# Tuning a nanobody against a DUF4180 protein

The starting design is a 118-residue nanobody with no reliably predicted way of sitting on its target, a DUF4180 domain-containing protein from Eubacteriales. All structures and binding effects here are computed, not measured at the bench.

Target: MKHKILESKDKTKVVRIEDESIVISDEQSFLDLFMTIAYETGENKFIISKDNLTEEFFHLSNKIAGNILQKLINYKMKLAIIGDFSNHESNALNAFIYECNQGNDIFFVESEIEALNRLSNS

Starting nanobody: QVQLVESGGGLVQPGGSLRLSCAASGFTFSDSGMIWVRQAPGKGPEWIAYIDPDDDTIRDDSTKGRFTISRDNAKNTLYLQMTSLKPEDTALYYCARKDLGTRKFDYRGPGTQVTVSS

In silico complex, binder last:
Amino acid sequence: MKHKILESKDKTKVVRIEDESIVISDEQSFLDLFMTIAYETGENKFIISKDNLTEEFFHLSNKIAGNILQKLINYKMKLAIIGDFSNHESNALNAFIYECNQGNDIFFVESEIEALNRLSNS
Amino acid sequence: QVQLVESGGGLVQPGGSLRLSCAASGFTFSDSGMIWVRQAPGKGPEWIAYIDPDDDTIRDDSTKGRFTISRDNAKNTLYLQMTSLKPEDTALYYCARKDLGTRKFDYRGPGTQVTVSS
């Protein structure tokens, strides 16, 4: 799978996944990707594009996002998702994104620089 | 100084069982998370199961509960119990540790070959 290693000023290494063929649609596809790349790279902090997530991720009633967050916590991994999150019609989704961004495990950000910054501080 | 050495692989018929071992030395075994990963010829690595220092386990759903990870901290040994083996389980199986301090996978063993063939 296509990826690159980024390093922050404080020497934190983060894996940027750059493979457009990657599709995360549920807990299992999440585990298949992130457990494998954590093993391959030896790292535990990751960046993906919003485009790697299916629309179902953003429909909170199907519990995909919540289950993935729990897996991140349980497996001591951190994730930043780069995309445009400024136009949300769902109050529940806006609240979920806000609460995640106040935590230390998953971040919804608009740039790679912000993603790296948040992950280096997590 | 960290060493991980897998054993217990071999040739087995479809439907058979194997127990893989991973002998660990050079670190405090009970403080580390441990993972089993496999790699078939021409394919990328595929995670199988993970166990944390508190003995909480996770398994890849693709094995449908046929594979069970466990550890014996008194013997510094990680195990993978495999049952109902299929030809598609043929691969090199290896263990890796997740360091307590950095929380990253940093060392792996050379692996043990499992071949499932009639």

Each step alters the parent, meaning the best design so far. Numbering runs sequentially along each chain, without an antibody scheme, and CDR1, CDR2 and CDR3 are the nanobody's variable loops.

## Step 1: p.Ala96Leu

Ala96, at the base of CDR3, grows into leucine. The thing to know about p.Ala96Leu is that it weakens the predicted interaction. Neither version has a dependable pose, so contacts cannot say why.

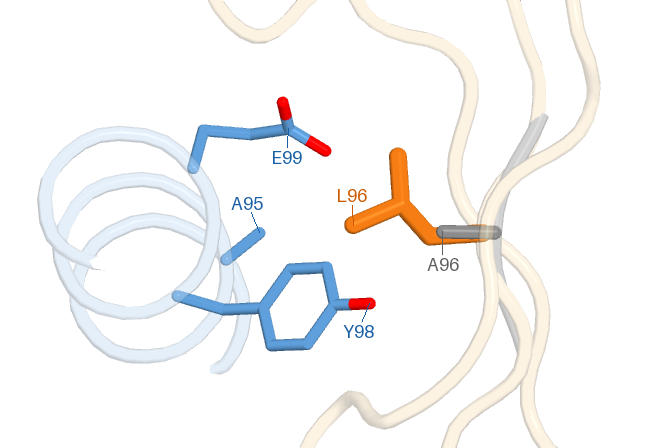
Overlay of p.Ala96Leu, old side chain gray and new orange, with target Ala95, Tyr98 and Glu99 in blue. These views use one predicted model apiece and draw its polar contacts as dashes; some don't hold up in repeat predictions, and the text doesn't count them.

## Step 2: p.Ile35Asp and p.Ile58Tyr

Ile35 in CDR1 turns acidic, and Ile58 in CDR2 turns aromatic. A quick pass on the pair: it seems to hurt predicted binding. Placement stays uncertain. Burying a charge may be costly, but the aspartate is never tested alone.

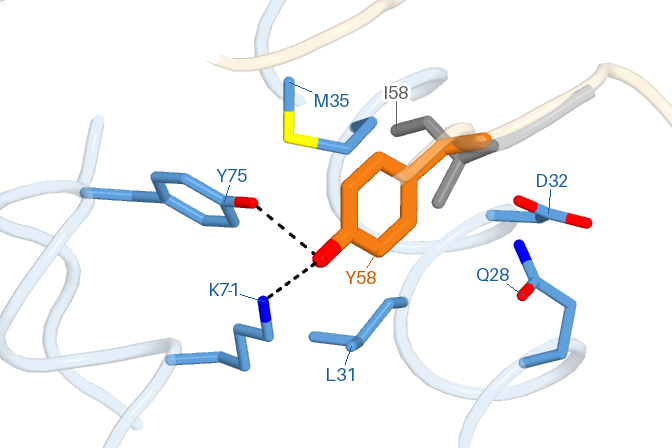
Overlay of p.Ile58Tyr near target Leu31, Met35 and Tyr75.

## Step 3: p.Ala96Ile, p.Arg103Val and p.Phe105His

CDR3 gains bulk at 96, loses a charge at 103 and takes a more polar ring at 105. Compared with the parent, the trio produces looser modelled binding. No clear pose emerges to help apportion the effect.

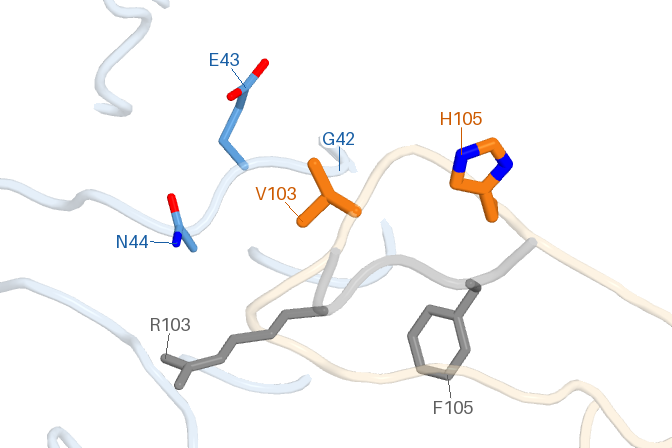
Overlay of p.Arg103Val and p.Phe105His beside target Gly42, Glu43 and Asn44.

## Step 4: p.Tyr50Thr and p.Ile58Pro

CDR2 trades a ring for threonine and an isoleucine for proline. Given these substitutions, binding is expected to diminish. The pose is still unresolved, though proline's constrained backbone might distort the loop.

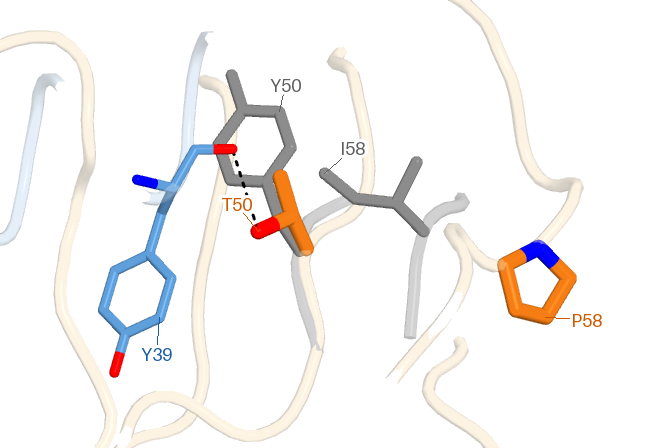
Overlay of p.Tyr50Thr and p.Ile58Pro with target Tyr39.

## Step 5: p.Ile35Val and p.Ala96Val

Ile35 shrinks and Ala96 grows, both staying hydrophobic. The pair is worth a look, because it impairs predicted binding despite its conservative chemistry. There are no trustworthy contacts to explain this.

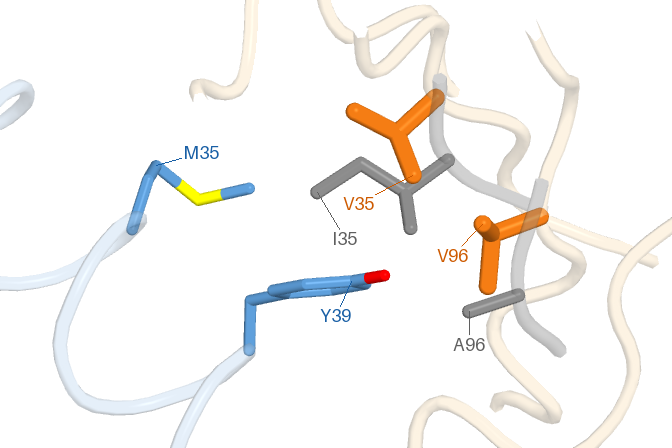
Substitutions p.Ile35Val and p.Ala96Val near target Met35 and Tyr39.

## Step 6: p.Ile58Tyr

Tyrosine now replaces Ile58 on its own. This variant's computed binding underperforms the parent's. Its placement is doubtful too, but tyrosine is evidently unfavorable even without Asp35. The starting design remains the parent.

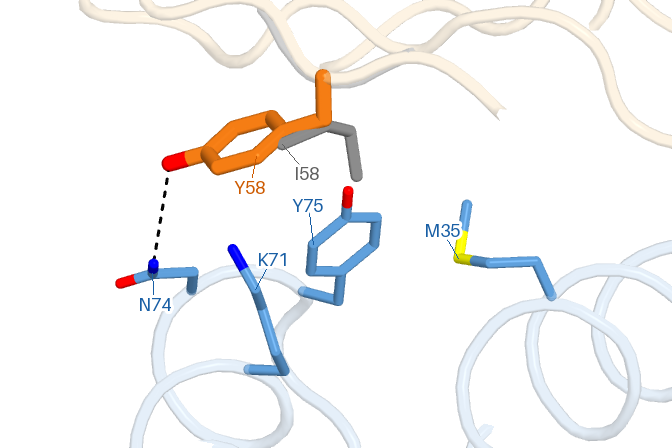
Substitution p.Ile58Tyr among target Met35, Lys71, Asn74 and Tyr75.

## Step 7: p.Leu100Asn and p.Gly101Lys

In CDR3, a greasy leucine and a flexible glycine give way to polar residues. The thing to know about this pair is that it strengthens the predicted interaction, making a new parent.

The nanobody now has an interpretable pose, yet neither new residue keeps a consistent hold on the target. The benefit may be indirect, perhaps through loop shape.

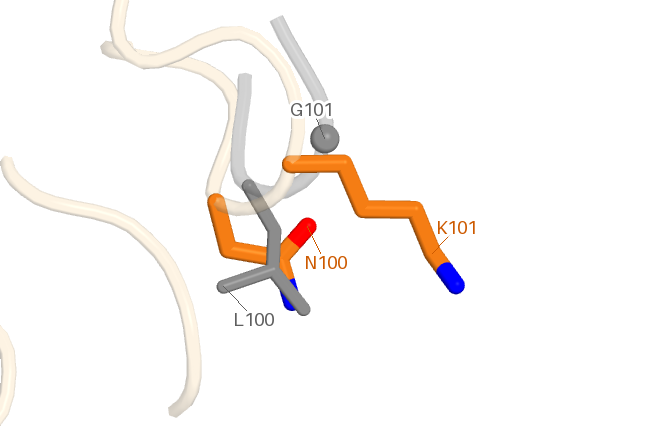
Substitutions p.Leu100Asn and p.Gly101Lys, with no target residue close enough to draw.

## Step 8: p.Phe105Arg

Arginine replaces CDR3's Phe105, which rests against Ala38 and Tyr39 on a target helix. A quick pass on p.Phe105Arg: it seems to hurt predicted binding badly. The pose becomes unreliable, probably because a flexible, charged chain poorly replaces a ring on this nonpolar patch.

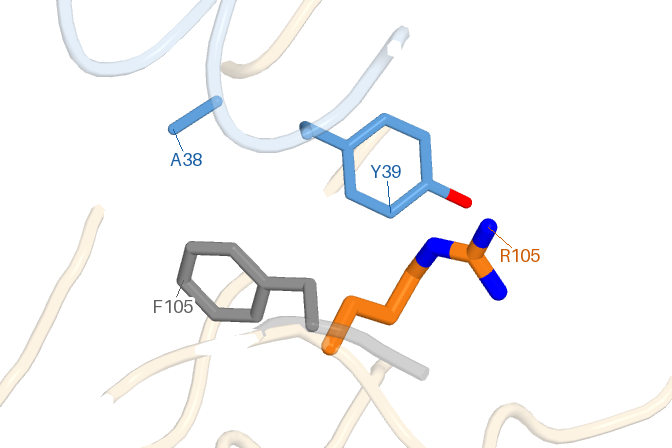
Substitution p.Phe105Arg beside target Ala38 and Tyr39.

## Step 9: p.Thr102Tyr

Thr102 in CDR3, which makes a backbone hydrogen bond to target Asn44, becomes tyrosine. Relative to the parent, this produces looser predicted binding. No dependable pose remains, suggesting that the loop accommodates a large ring poorly.

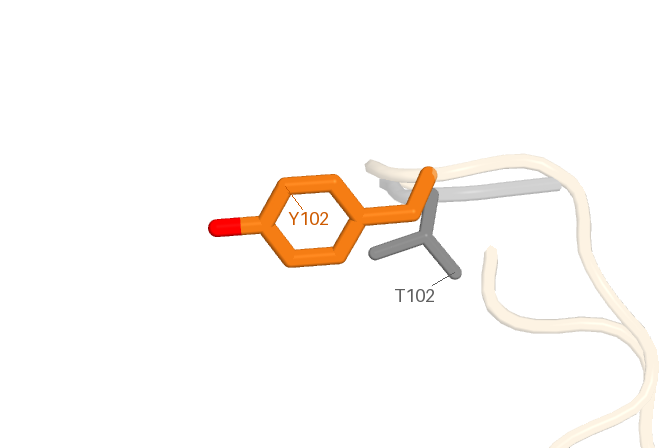
Substitution p.Thr102Tyr, with no target residue in drawing range.

## Step 10: p.Thr102Asn

The same threonine, bonded to target Asn44, becomes asparagine. Given p.Thr102Asn, the expectation is diminished binding. The backbone bond survives, so contacts do not explain the loss.

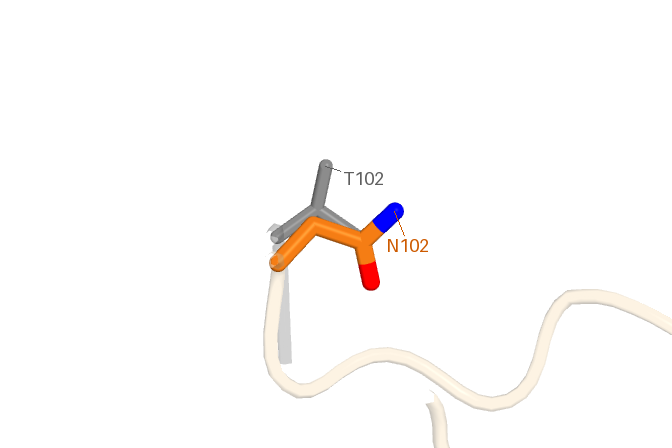
Substitution p.Thr102Asn, with no target residue near enough to show.

## Step 11: p.Tyr50Leu and p.Arg59Tyr

In CDR2, Tyr50 lies against target Met35 and Tyr75, while Arg59 only grazes target Gln28. Swapping in leucine and tyrosine is worth a look, because it severely impairs modelled binding. The pose loses definition. Disrupted packing at 50 is plausible, but either substitution could be responsible.

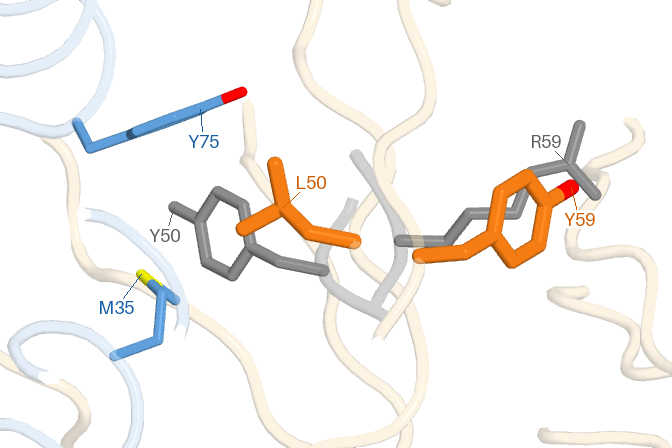
Substitutions p.Tyr50Leu and p.Arg59Tyr with target Met35 and Tyr75.

## Step 12: p.Thr102Ile and p.Arg103Lys

Thr102 and Arg103 both make backbone hydrogen bonds to target Asn44, and Arg103 also leans on target Lys76. With isoleucine and lysine in their places, predicted binding outperforms the parent's, and both carry forward. The same contacts persist, revealing neither why the pair helps nor which member matters.

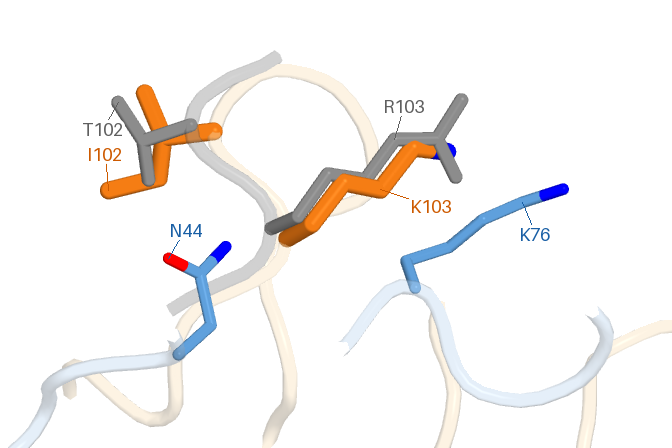
Substitutions p.Thr102Ile and p.Arg103Lys near target Asn44 and Lys76.

## Step 13: p.Tyr50Met and p.Phe105Tyr

Methionine replaces Tyr50, which meets target Met35 and Tyr75, and tyrosine replaces Phe105, which covers target Ala38 and Tyr39. The thing to know about this pair is that it greatly weakens the predicted interaction. Placement becomes uncertain. The added hydroxyl at 105 may fit poorly, though this step cannot isolate it.

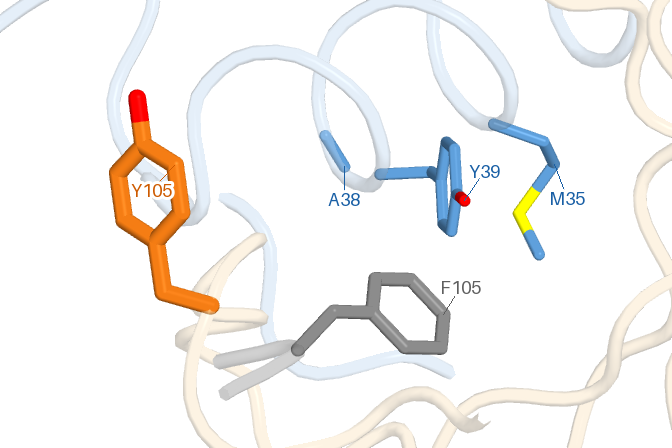
Substitution p.Phe105Tyr, laid onto the parent's pose, with target Met35, Ala38 and Tyr39.

## Step 14: p.Ile102Thr

Ile102, whose backbone bonds to target Asn44, reverts to threonine. A quick pass on the reversion: it seems to help predicted binding, and the variant becomes the parent.

The bond is unchanged, so threonine's small, polar, branched side chain may simply suit the loop. This design differs from step 7's only by p.Arg103Lys, which points to lysine as the source of step 12's gain.

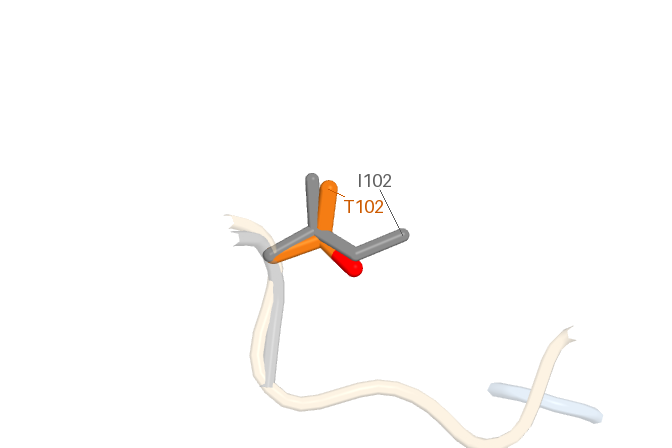
Substitution p.Ile102Thr, with no target residue close enough to appear.

## Step 15: p.Arg59Asn, p.Lys98Ala and p.Lys104Tyr

Arg59 brushes target Gln28. In CDR3, Lys98 hydrogen-bonds to the backbone of target Tyr75, and Lys104 lies along the target's Gly42–Asn44 loop, forming a salt bridge with its Glu43.

Compared with the parent, replacing all three produces far looser computed binding. No reliable pose survives. Alanine cannot supply lysine's side-chain hydrogen bond, nor tyrosine its charge, so both losses may contribute.

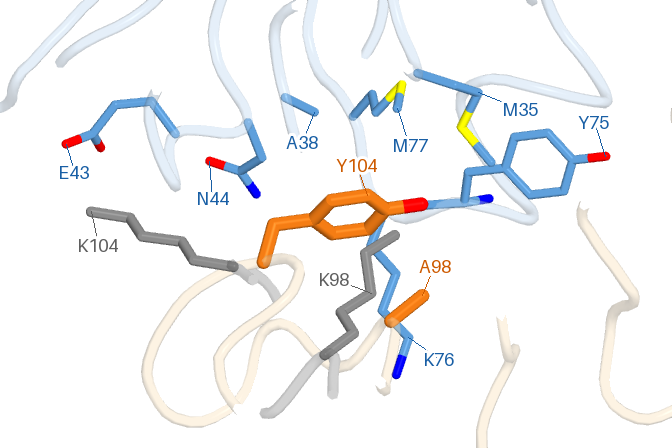
Substitutions p.Lys98Ala and p.Lys104Tyr near target Glu43, Asn44, Tyr75 and Lys76.

## Step 16: p.Arg59Gln, p.Lys104Leu and p.Phe105Val

This step alters Arg59 at target Gln28, Lys104 at target Glu43, and Phe105 at target Ala38 and Tyr39. Given these substitutions, binding is expected to be sharply diminished. The pose is again doubtful, plausibly because a salt bridge and an aromatic contact disappear together.

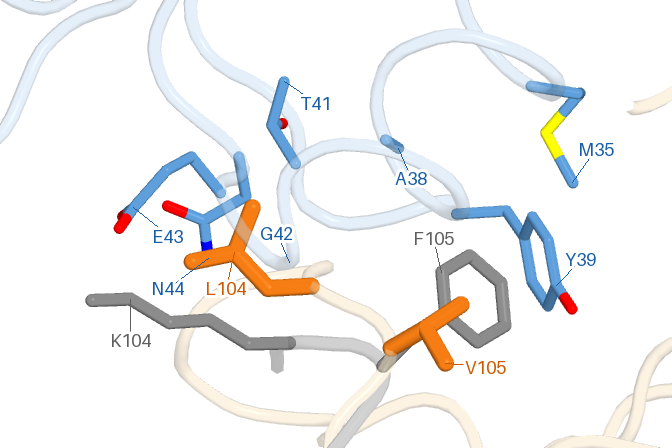
Substitutions p.Lys104Leu and p.Phe105Val, laid onto the parent's pose, with target Ala38, Tyr39, Glu43 and Asn44.

## Step 17: p.Tyr50Met, p.Ile58Val and p.Lys103Glu

Tyr50 and Ile58 both touch target Met35 and Tyr75, with Ile58 also reaching target Leu31. Lys103 contacts target Asn44 and Lys76. The triple substitution is worth a look, because it improves predicted binding and becomes the parent.

Met50 keeps tyrosine's partners, which casts more suspicion on Tyr105 in step 13. Val58 now sits against target Asn74 and Tyr75. Glu103 retains the backbone bond to target Asn44 and the packing against target Lys76, whose positive charge may favor it, although no salt bridge is seen.

Nearby, the nanobody's Asp60 gains packing against target Leu31, a salt bridge with target Lys71 and a hydrogen bond to target Tyr75, while its Asp61 stops packing against target Gln28. Smaller CDR2 side chains may let this stretch resettle, but no single substitution can claim the gain.

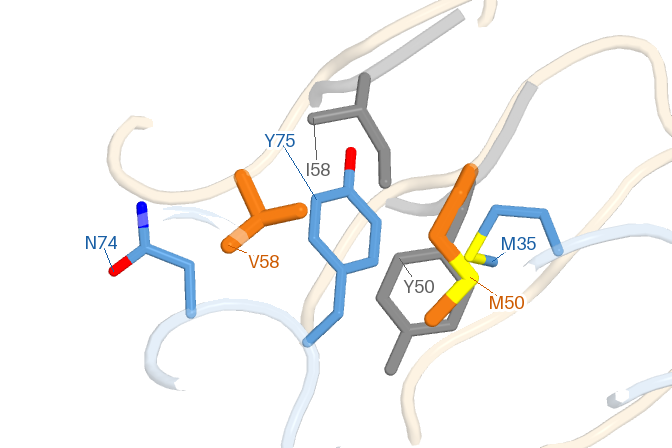
Overlay of p.Tyr50Met and p.Ile58Val with target Met35, Asn74 and Tyr75.

## Step 18: p.Ile35Glu and p.Arg59Pro

The nanobody's Ile35 lightly touches target Met35 and Tyr39, and Arg59 now skims target Tyr75. With glutamate and proline there, predicted binding falls far short of the parent's. The pose is no longer dependable. A charge beside hydrophobic surface, or a proline beside the nanobody's Asp60, could account for it.

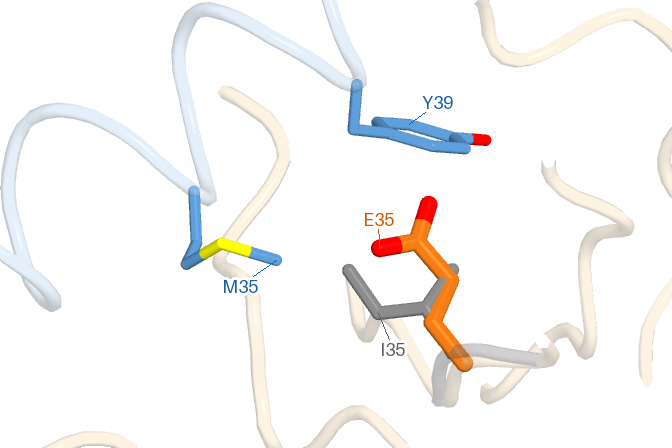
Substitution p.Ile35Glu, laid onto the parent's pose, near target Met35 and Tyr39.

## The resulting design

The best design comes from step 17, and its predicted binding is far better than the start's. Its net substitutions are p.Tyr50Met, p.Ile58Val, p.Leu100Asn, p.Gly101Lys and p.Arg103Glu, and its interface is modelled with confidence.

Final nanobody: QVQLVESGGGLVQPGGSLRLSCAASGFTFSDSGMIWVRQAPGKGPEWIAMIDPDDDTVRDDSTKGRFTISRDNAKNTLYLQMTSLKPEDTALYYCARKDNKTEKFDYRGPGTQVTVSS

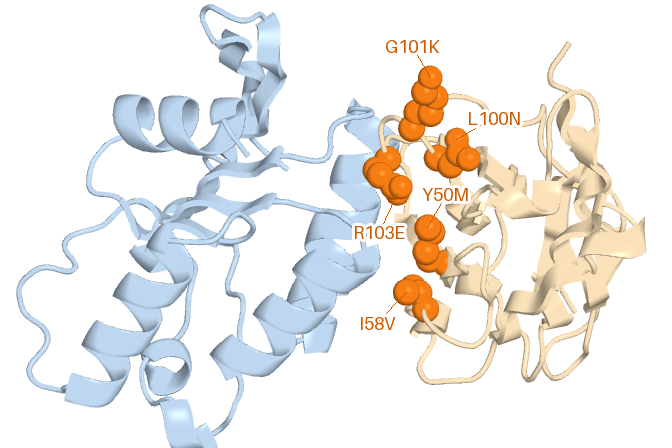
The final complex, target pale blue and nanobody pale orange, with side chains that differ from the start as orange spheres.

## What this target wants

The predictions favor hydrophobic cover for the target's helical surface around Met35, Tyr39 and Tyr75. The nanobody supplies phenylalanine at 105, methionine or tyrosine at 50, and a compact aliphatic residue at 58. Its framework contributes too, though no step tests it: Val37, Pro45 and Arg108 gather around target Tyr39, and Trp47 spans target Leu31, Asp32 and Met35.

Around that core, they favor polar anchors: Lys104 for target Glu43, Asp60 for target Lys71, and Lys98 for the backbone of target Tyr75. Nanobody positions 102 and 103 hold target Asn44 through backbone bonds. Threonine does best among those tried at 102, while 103 accepts either charge. Asn100 and Lys101 help as a pair without steady contact.

The predictions disfavor arginine at nanobody position 105, leucine at 96 and tyrosine at 58, the last two judged only in the starting design. On the weaker evidence of combined substitutions, they also disfavor other replacements of Phe105, losing Lys98 or Lys104, acids at 35 and prolines in CDR2.